# Reading a nanobody interface on a DUF2442 protein

An aspartate, the last of three acidic residues in a row, sits on a strand of our target, a bacterial DUF2442 domain-containing protein. What does a nanobody need in order to bind the surface around it? No binding measurements enter this discussion: every structure and every effect is a prediction.

The target sequence: MNSSAEQVETPRAVSVTSSDDELTVQFSDGRTISVPLSWYPRLEHATSEERRDWELIAHGTGIHWPAVDEDISVDSLLRGLPSNESQASLRRWLAGRER

The starting nanobody: QVQLQESGGGLVQAGGSLRLSCAASGRTFSTNNMGWYRQAPGKEREFVATISTGGSTNYADSVKGRFTISRDNAKNTVYLQMNSLKPEDTAVYYCAAGAIFLIISNPTSADSYLYWGQGTQVTVSS

Predicted complex (target, then binder):
């Protein structure tokens, strides 16, 4: 269709913060969304330092946490979709963490 | 995290065939939804095919019946077999991978895919 810039683009994540209970994401369109940390068990099991170590991927449409190998998409946050990791996968990951 | 590298592009005559490969590296390849997208000069990137972790496939109407997506989890590779190629198929073809543990509600949307390869050129001469 038209190549002009009139189409609404998916907002990009700008920054991420967390508490013991919530993950909070700020978007390029000015919105802020907070979701329960328990929606993402790898982040819930992570230390505060590990949760602070995030990076933007896919030009801001994704967020990656290297220390726990977790990804969250902007689309999933806007749609309210938690992690779909199985309990078996989570248990394997927990067993493999060095401690 | 996933790193993707496409190969197998090139110049082919109309009616011919090519097979694209996308080698994935990194953790948990078998848990990622994968896809192929393409972009012709001056056009938006468009959906070609996807394959879910469970093997379910989707195709754009323009390629259905001619293209086949498959995956080989032992080799961490996704393929796109392209038969009966047309000049309209000329584009840079990109391999894409989704988030590891997220439900993809719209598998044809590029926004559902977080990891992308650098692309491989396919040119179909008339």
């Amino acid at each position: 269709m038209n190549s002009s810039a009139e189409q609404v683009e998916t907002p990009r994540a700008v920054s991420v913060t967390s508490s013991d209970d919530e993950l909070t994401v700020q978007f390029s369109d000015g919105r802020t969304i907070s979701v329960p940390l328990s929606w993402y068990p790898r982040l819930e099991h992570a230390t505060s330092e590990e949760r602070r170590d995030w990076e933007l991927i896919a030009h801001g449409t994704g967020i990656h946490w290297p220390a726990v190998d977790e990804d969250i998409s902007v689309d999933s946050l806007l749609r309210g979709l938690p992690s779909n990791e199985s309990q078996a996968s989570l248990r394997r990951w927990l067993a493999g963490r060095e401690r | 995290q996933v790193q993707l590298q496409e190969s197998g592009g090139g110049l082919v005559q109309a009616g011919g065939s090519l097979r694209l490969s996308c080698a994935a590296s990194g953790r948990t390849f078998s848990t990622n939804n994968m896809g192929w997208y393409r972009q012709a000069p001056g056009k938006e990137r468009e959906f070609v095919a996807t394959i879910s972790t469970g093997g379910s496939t989707n195709y754009a109407d323009s390629v259905k019946g001619r293209f086949t997506i498959s995956r080989d989890n032992a080799k961490n590779t996704v393929y796109l077999q392209m038969n009966s190629l047309k000049p309209e198929d000329t584009a840079v073809y990109y391999c894409a991978a989704g988030a590891i543990f997220l439900i993809i509600s719209n598998p044809t949307s590029a926004d559902s895919y977080l990891y992308w390869g650098q692309g491989t050129q396919v040119t179909v001469s008339s």

Residues are numbered sequentially along each chain, not by an antibody scheme, and our aspartate is the target's D71. In the starting model, the nanobody makes most of its contacts through CDR3, which reaches target residues including I57, D71, L81, N84 and E85. The binder's framework residue Q1 and CDR1 residue R27 both meet the target's D69. Each mutant is made from the best design so far, which we call the baseline, and is compared with it.

## Y115K

What happens if the tyrosine at the end of the binder's CDR3 becomes lysine? Predicted affinity decreases, and the baseline stays. Y115 rests against the target's I57 and D71 and hydrogen-bonds to D71, whereas the mutant cannot be placed reliably on the target. Lysine offers a charge complementary to aspartate, but a flexible chain may be a poor substitute for a flat ring tipped with a hydroxyl.

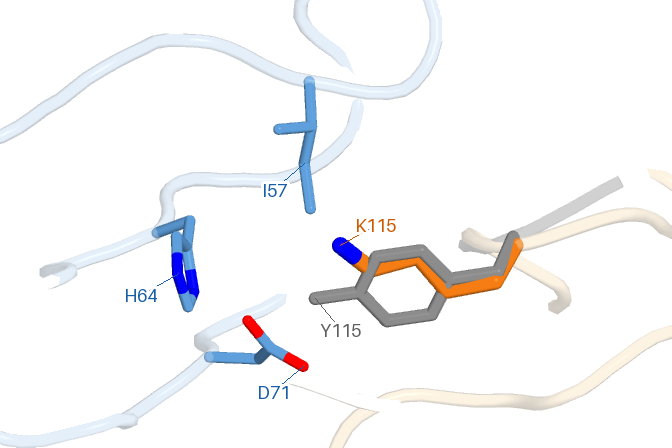
Y115K beside target residues I57, H64 and D71, with the old side chain in gray, the new one in orange and the target's residues in blue. These views use one predicted model apiece and draw its polar contacts as dashes; the text counts only contacts that most of the models share.

## Y115N

How does asparagine fare in the same place? It is predicted to be very harmful, so tyrosine remains. No dependable binding arrangement emerges. An amide can form hydrogen bonds, but it is probably too short to cover the target's I57 and reach D71 as tyrosine does.

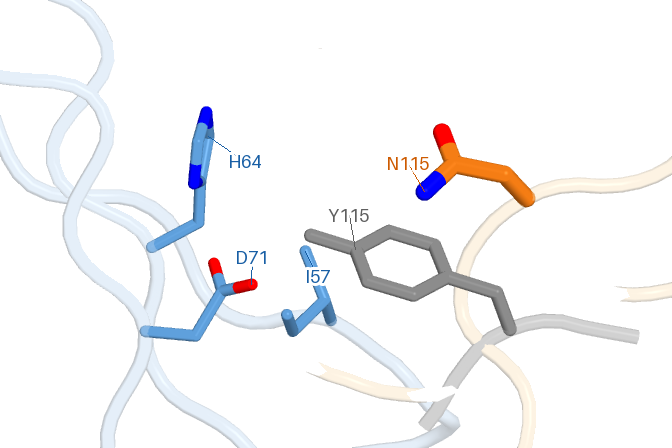
Y115N with the target's I57, H64 and D71.

## N32R

What about exchanging asparagine for arginine in the binder's CDR1? Predicted affinity increases greatly, and this mutant becomes the baseline. N32 has no lasting contact with the target, while R32 forms a salt bridge with the target's D71. The likely advantage is a long side chain that delivers positive charge to the carboxylate.

Other contacts adjust too. The binder's I100 now lies against the target's E70 and D71, and its backbone hydrogen-bonds to D71. Meanwhile, binder R27 loses its salt bridge to target D69, and binder F101 and L102 lose their packing against target R42 and S73, respectively.

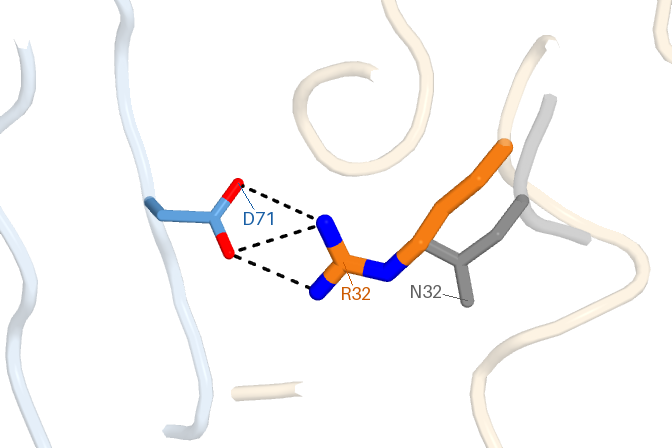
N32R with the target's D71.

## Y115D

With R32 in place, what does aspartate do at binder position 115? It brings a large decrease in predicted affinity and is set aside. The mutant has no trustworthy pose to inspect. We can infer two costs: the ring that covers the target's I57 is gone, and a negative charge replaces the hydrogen-bond partner of the negative D71.

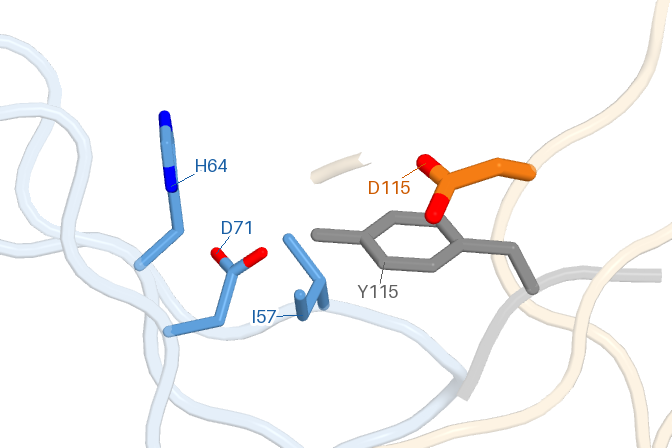
Y115D near target residues I57, H64 and D71.

## F101Q

Suppose the phenylalanine in the binder's CDR3 becomes glutamine: what follows? The mutation is predicted to be very harmful, and we keep F101. Phenylalanine fits against the target's loop residues N84 and E85, with a backbone-to-backbone hydrogen bond to N84. Glutamine only grazes S83 and N84, although the binder's Q1 gains a backbone hydrogen bond to target H64. The ring seems to help seat this part of CDR3.

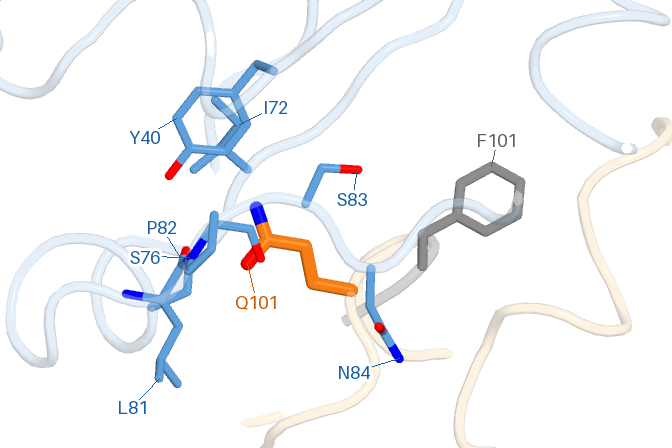
F101Q among the target's Y40, I72, S76, L81, P82, S83 and N84.

## S105A

What comes of removing the hydroxyl from S105, farther along CDR3? Predicted affinity is about the same, so the baseline keeps serine. Both side chains only brush the target's R79 and L81, which suggests that the hydroxyl contributes little in this baseline. Elsewhere, the binder's Q1 trades its backbone hydrogen bond to target D69 for hydrogen bonds to E55 and H64.

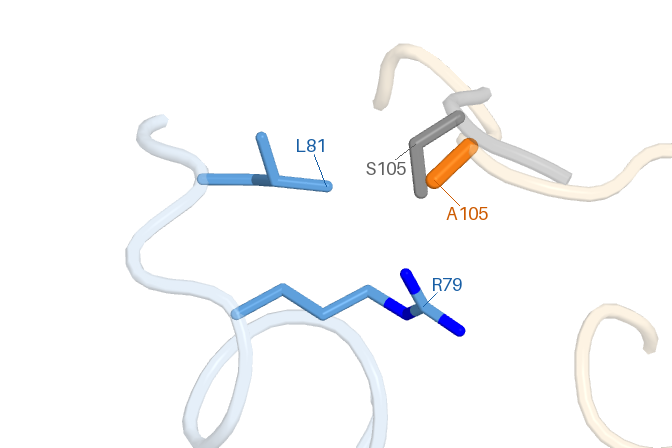
S105A with the target's R79 and L81.

## A99H

How does the design respond to histidine in place of A99 in CDR3? Predicted affinity decreases sharply, and alanine stays. A99 lies just within reach of the target's D71 and S73, while the mutant finds no convincing placement. A ring may crowd the region where the binder's R32 and Y115 converge on D71. Light contact need not mean spare room.

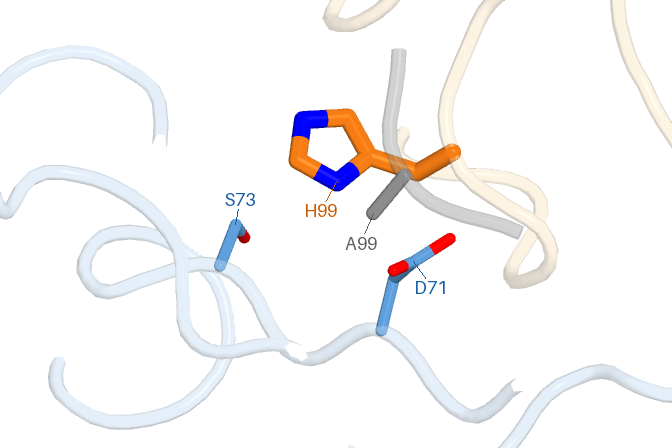
A99H beside target residues D71 and S73.

## S105T

And if binder position 105 becomes threonine? This is predicted to be helpful, and S105T joins N32R in the baseline. Like serine, threonine merely skims the target's R79 and L81, so local contacts do not explain the gain. The binder's Q1 acquires hydrogen bonds to target E55 and H64, but it does so in the harmless S105A mutant too. Threonine's branch at the beta carbon may steady the loop.

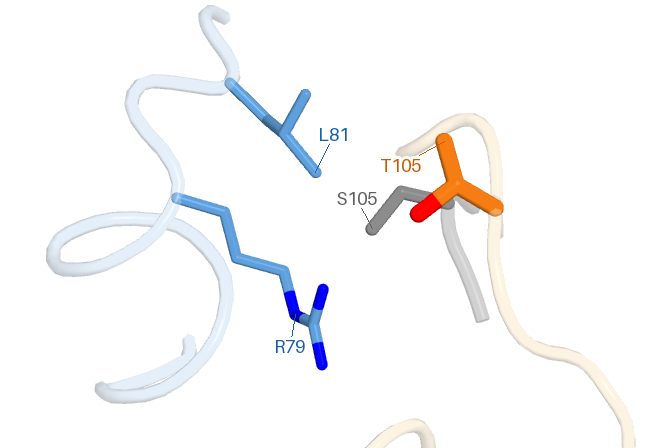
S105T alongside the target's R79 and L81.

## T105D

What should we expect from aspartate at that position? Predicted affinity decreases greatly, so threonine is retained. Its light contact with the target's R79 and L81 gives way to a complex that cannot be modelled with confidence. A nearby arginine does not guarantee a salt bridge, and a carboxylate may be costly to place beside the nonpolar L81.

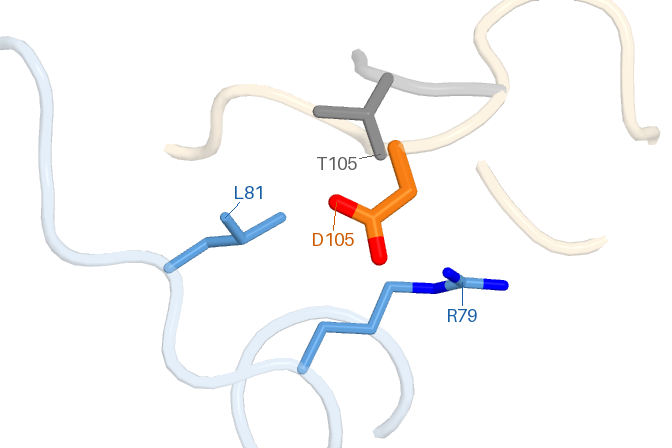
T105D, laid onto the earlier design's pose, with target residues R79 and L81.

## F101K

How does lysine compare with phenylalanine at binder position 101? It is predicted to be very harmful and is not carried forward. F101 holds against the target's N84 and E85, but the lysine mutant has no reliable pose. Any attraction to E85 apparently fails to repay the loss of a broad, rigid ring.

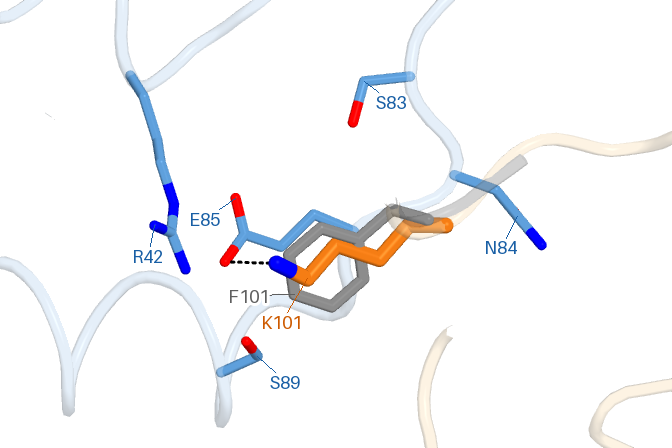
F101K with the target's R42, S83, N84, E85 and S89.

## R32Y

Back in CDR1, what if tyrosine replaces R32? A large decrease in predicted affinity follows, and arginine stays. Tyrosine cannot reproduce the salt bridge to the target's D71, and the mutant's placement is uncertain. Bulk and a hydrogen-bonding group seem insufficient without the charge.

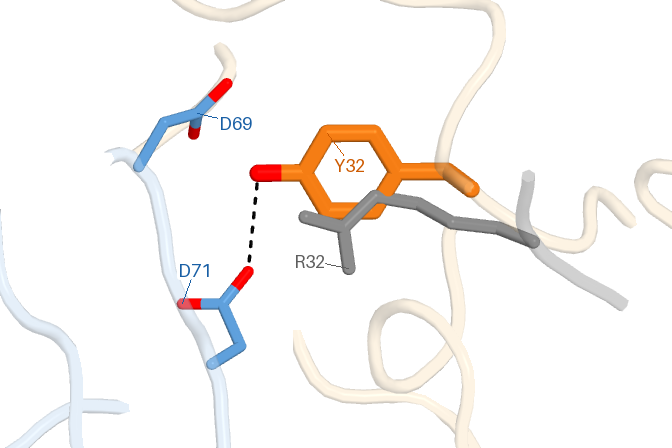
R32Y near target residues D69 and D71.

## R32S

What does a small polar residue, serine, do there? It too is predicted to be very harmful, leaving the baseline as it is. S32 makes no persistent target contact, and the binder's Q1 loses its hold on target E55 and H64. Binder R27 now forms salt bridges with target D69 and D71, and binder A99 settles against D71, yet these do not make up the difference. Where a salt bridge comes from appears to matter.

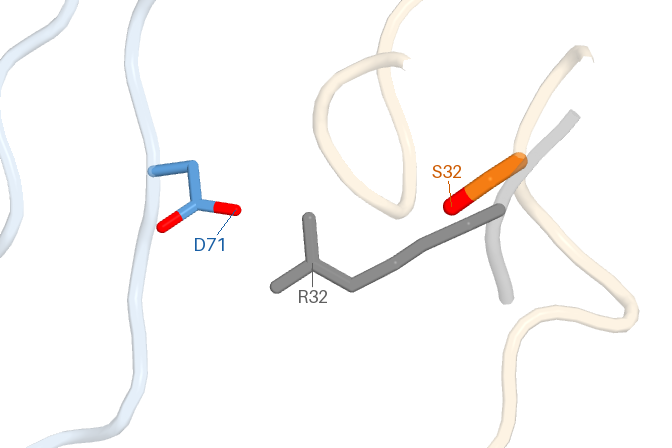
R32S with the target's D71.

## T105I

What changes when the binder's T105 becomes isoleucine? Predicted affinity hardly moves, and threonine remains. Isoleucine packs against the target's L81, where threonine has only glancing contact with R79 and L81. Both residues branch at the beta carbon, so their similar standing fits the idea that shape matters more here than a hydroxyl.

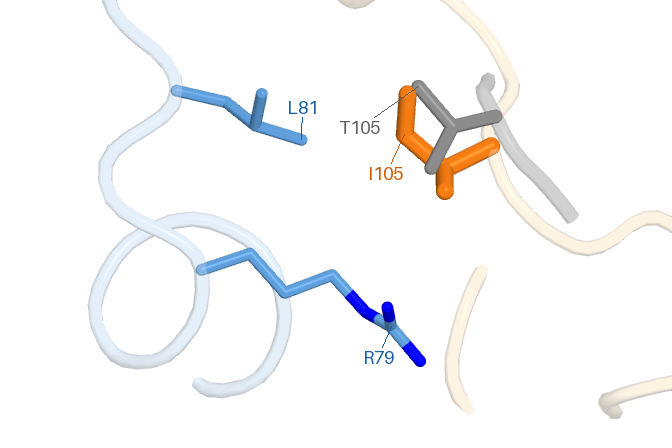
T105I beside the target's R79 and L81.

## Y115K with R32 and T105

How does lysine at binder position 115 fare on the present baseline? Predicted affinity decreases steeply, and tyrosine is kept. Once more, the packing against target I57 and D71 and the hydrogen bond to D71 give way to an unreliable pose. The binder's R32 evidently does not make Y115 dispensable, although both engage the same aspartate.

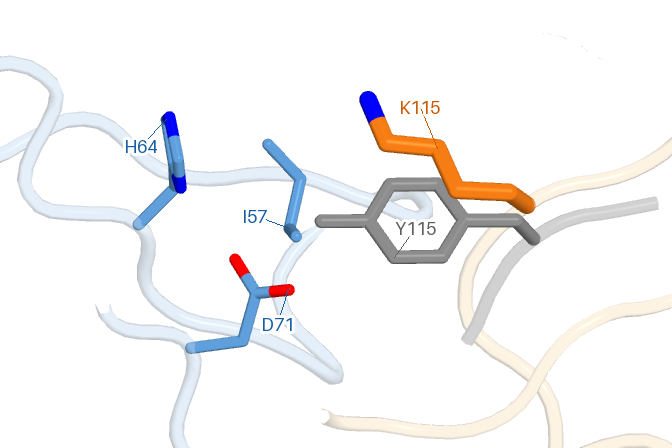
Y115K with target residues I57, H64 and D71.

## L102A

What happens when L102 in CDR3 is trimmed to alanine? Predicted affinity increases, and L102A enters the baseline. Leucine lies against the target's S76 and L81, whereas alanine has no consistent contact. Nearby, however, binder A99 gains packing against target D71, and binder I103 against target P82. Hydrogen bonds from binder Q1 to target E55 and from binder D111 to target T10 are lost. Perhaps the smaller side chain lets its neighbours settle more comfortably.

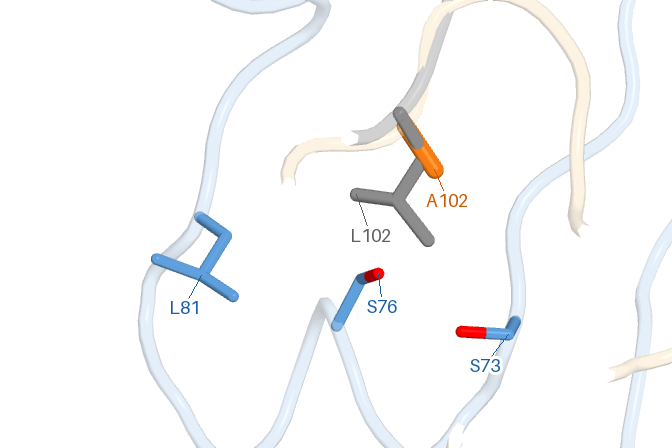
L102A among the target's S73, S76 and L81.

## F101Q with A102

With alanine next door, what does glutamine do at binder position 101? It is again predicted to be very harmful, so phenylalanine stays. This time glutamine preserves the backbone hydrogen bond to target N84 and the packing against N84 and E85, and it adds a hydrogen bond to S89. These contacts do not explain the loss. One possibility is that burying an amide, which must shed water, pays less than burying a ring.

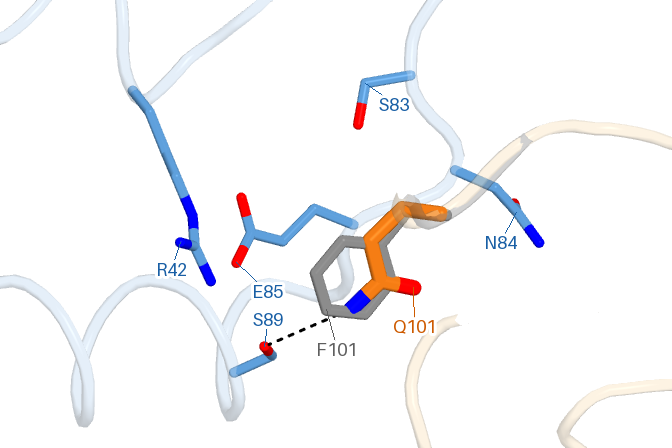
F101Q with target residues R42, S83, N84, E85 and S89.

## F101T

And threonine in place of that phenylalanine? Predicted affinity decreases greatly, and the baseline is unchanged. T101 keeps the contacts with target N84 and E85 and adds a hydrogen bond to the E85 backbone, but the nanobody shifts. Binder I100 moves its packing from target E70 and D71 to E85, and binder Q1 switches its backbone hydrogen bond from target H64 to D69. The ring may help position its neighbours.

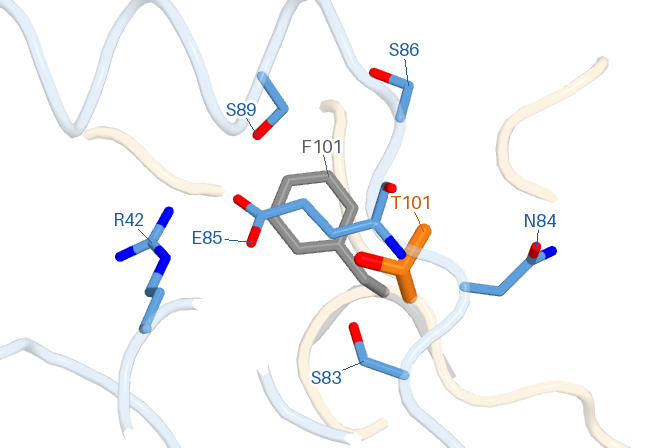
F101T among the target's R42, S83, N84, E85, S86 and S89.

## A110V

What is the effect of valine in place of A110, late in CDR3? It is predicted to be harmless but brings no clear gain, so alanine remains. Neither residue keeps contact with the target, which probably accounts for the tolerance. The binder's D111 comes near the target's similarly charged D75 without an evident net penalty.

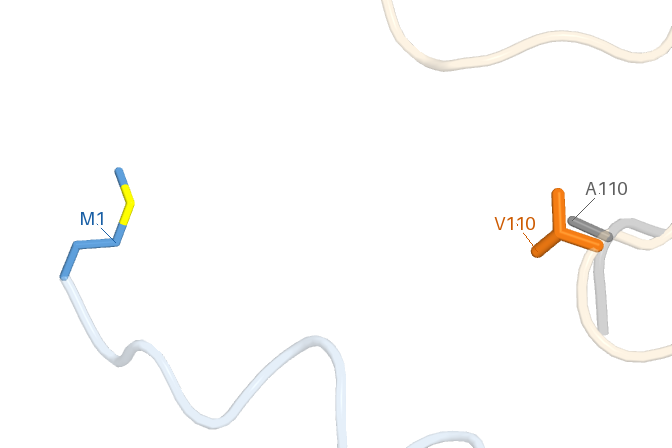
A110V with the target's M1.

## R32N

What if binder position 32 returns to asparagine, now alongside A102 and T105? Predicted affinity decreases sharply, and we keep arginine. The salt bridge to target D71 disappears, and N32 finds no stable partner. Binder Q1 exchanges its hydrogen bond to target H64 for one to E55, and binder L114 gains contact with target G62. The CDR3 mutations do not appear to replace what arginine supplies.

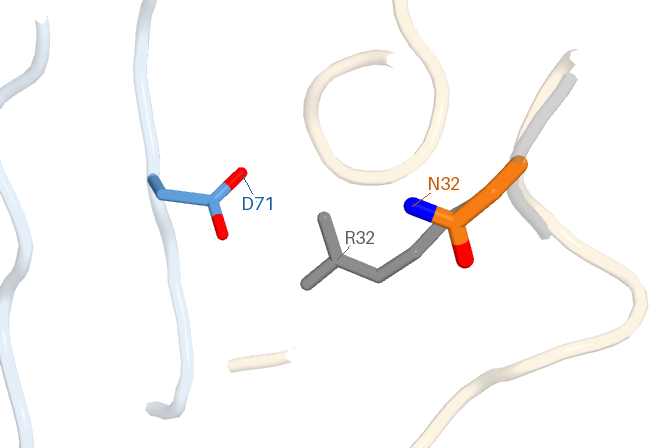
R32N beside the target's D71.

## The resulting design

The best design overall carries N32R, L102A and S105T. Its predicted affinity is far higher than that of the start, and its interface is modelled with confidence.

Its sequence: QVQLQESGGGLVQAGGSLRLSCAASGRTFSTRNMGWYRQAPGKEREFVATISTGGSTNYADSVKGRFTISRDNAKNTVYLQMNSLKPEDTAVYYCAAGAIFAIITNPTSADSYLYWGQGTQVTVSS

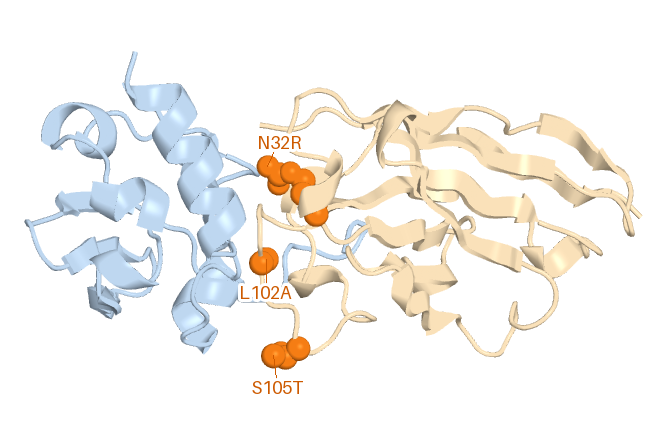
The whole final complex, with the target in pale blue, the binder in pale orange and the side chains that differ from the start as orange spheres.

## What does this target want from a binder?

The predictions favor surrounding the target's D71 with complementary partners. Arginine at binder position 32 supplies a salt bridge, and tyrosine at 115 supplies a hydrogen bond while covering target I57. The binder's A99, I100 and L114 pack around the same aspartate, with the I100 backbone adding a hydrogen bond, though I100 and L114 are never varied here.

Along the target's loop from L81 to E85, the predictions favor phenylalanine at binder position 101, accompanied by I103. They prefer alanine to leucine at 102, and an uncharged, beta-branched residue at 105, where threonine and isoleucine do about equally well. Position 110 accepts either alanine or valine.

The binder residues to avoid, by the same predictions, are asparagine, serine or tyrosine at 32; histidine at 99; glutamine, lysine or threonine at 101; aspartate at 105; and lysine, asparagine or aspartate at 115. Acidic as this site is, the models reward positive charge at position 32 and penalize it where it displaces either aromatic ring.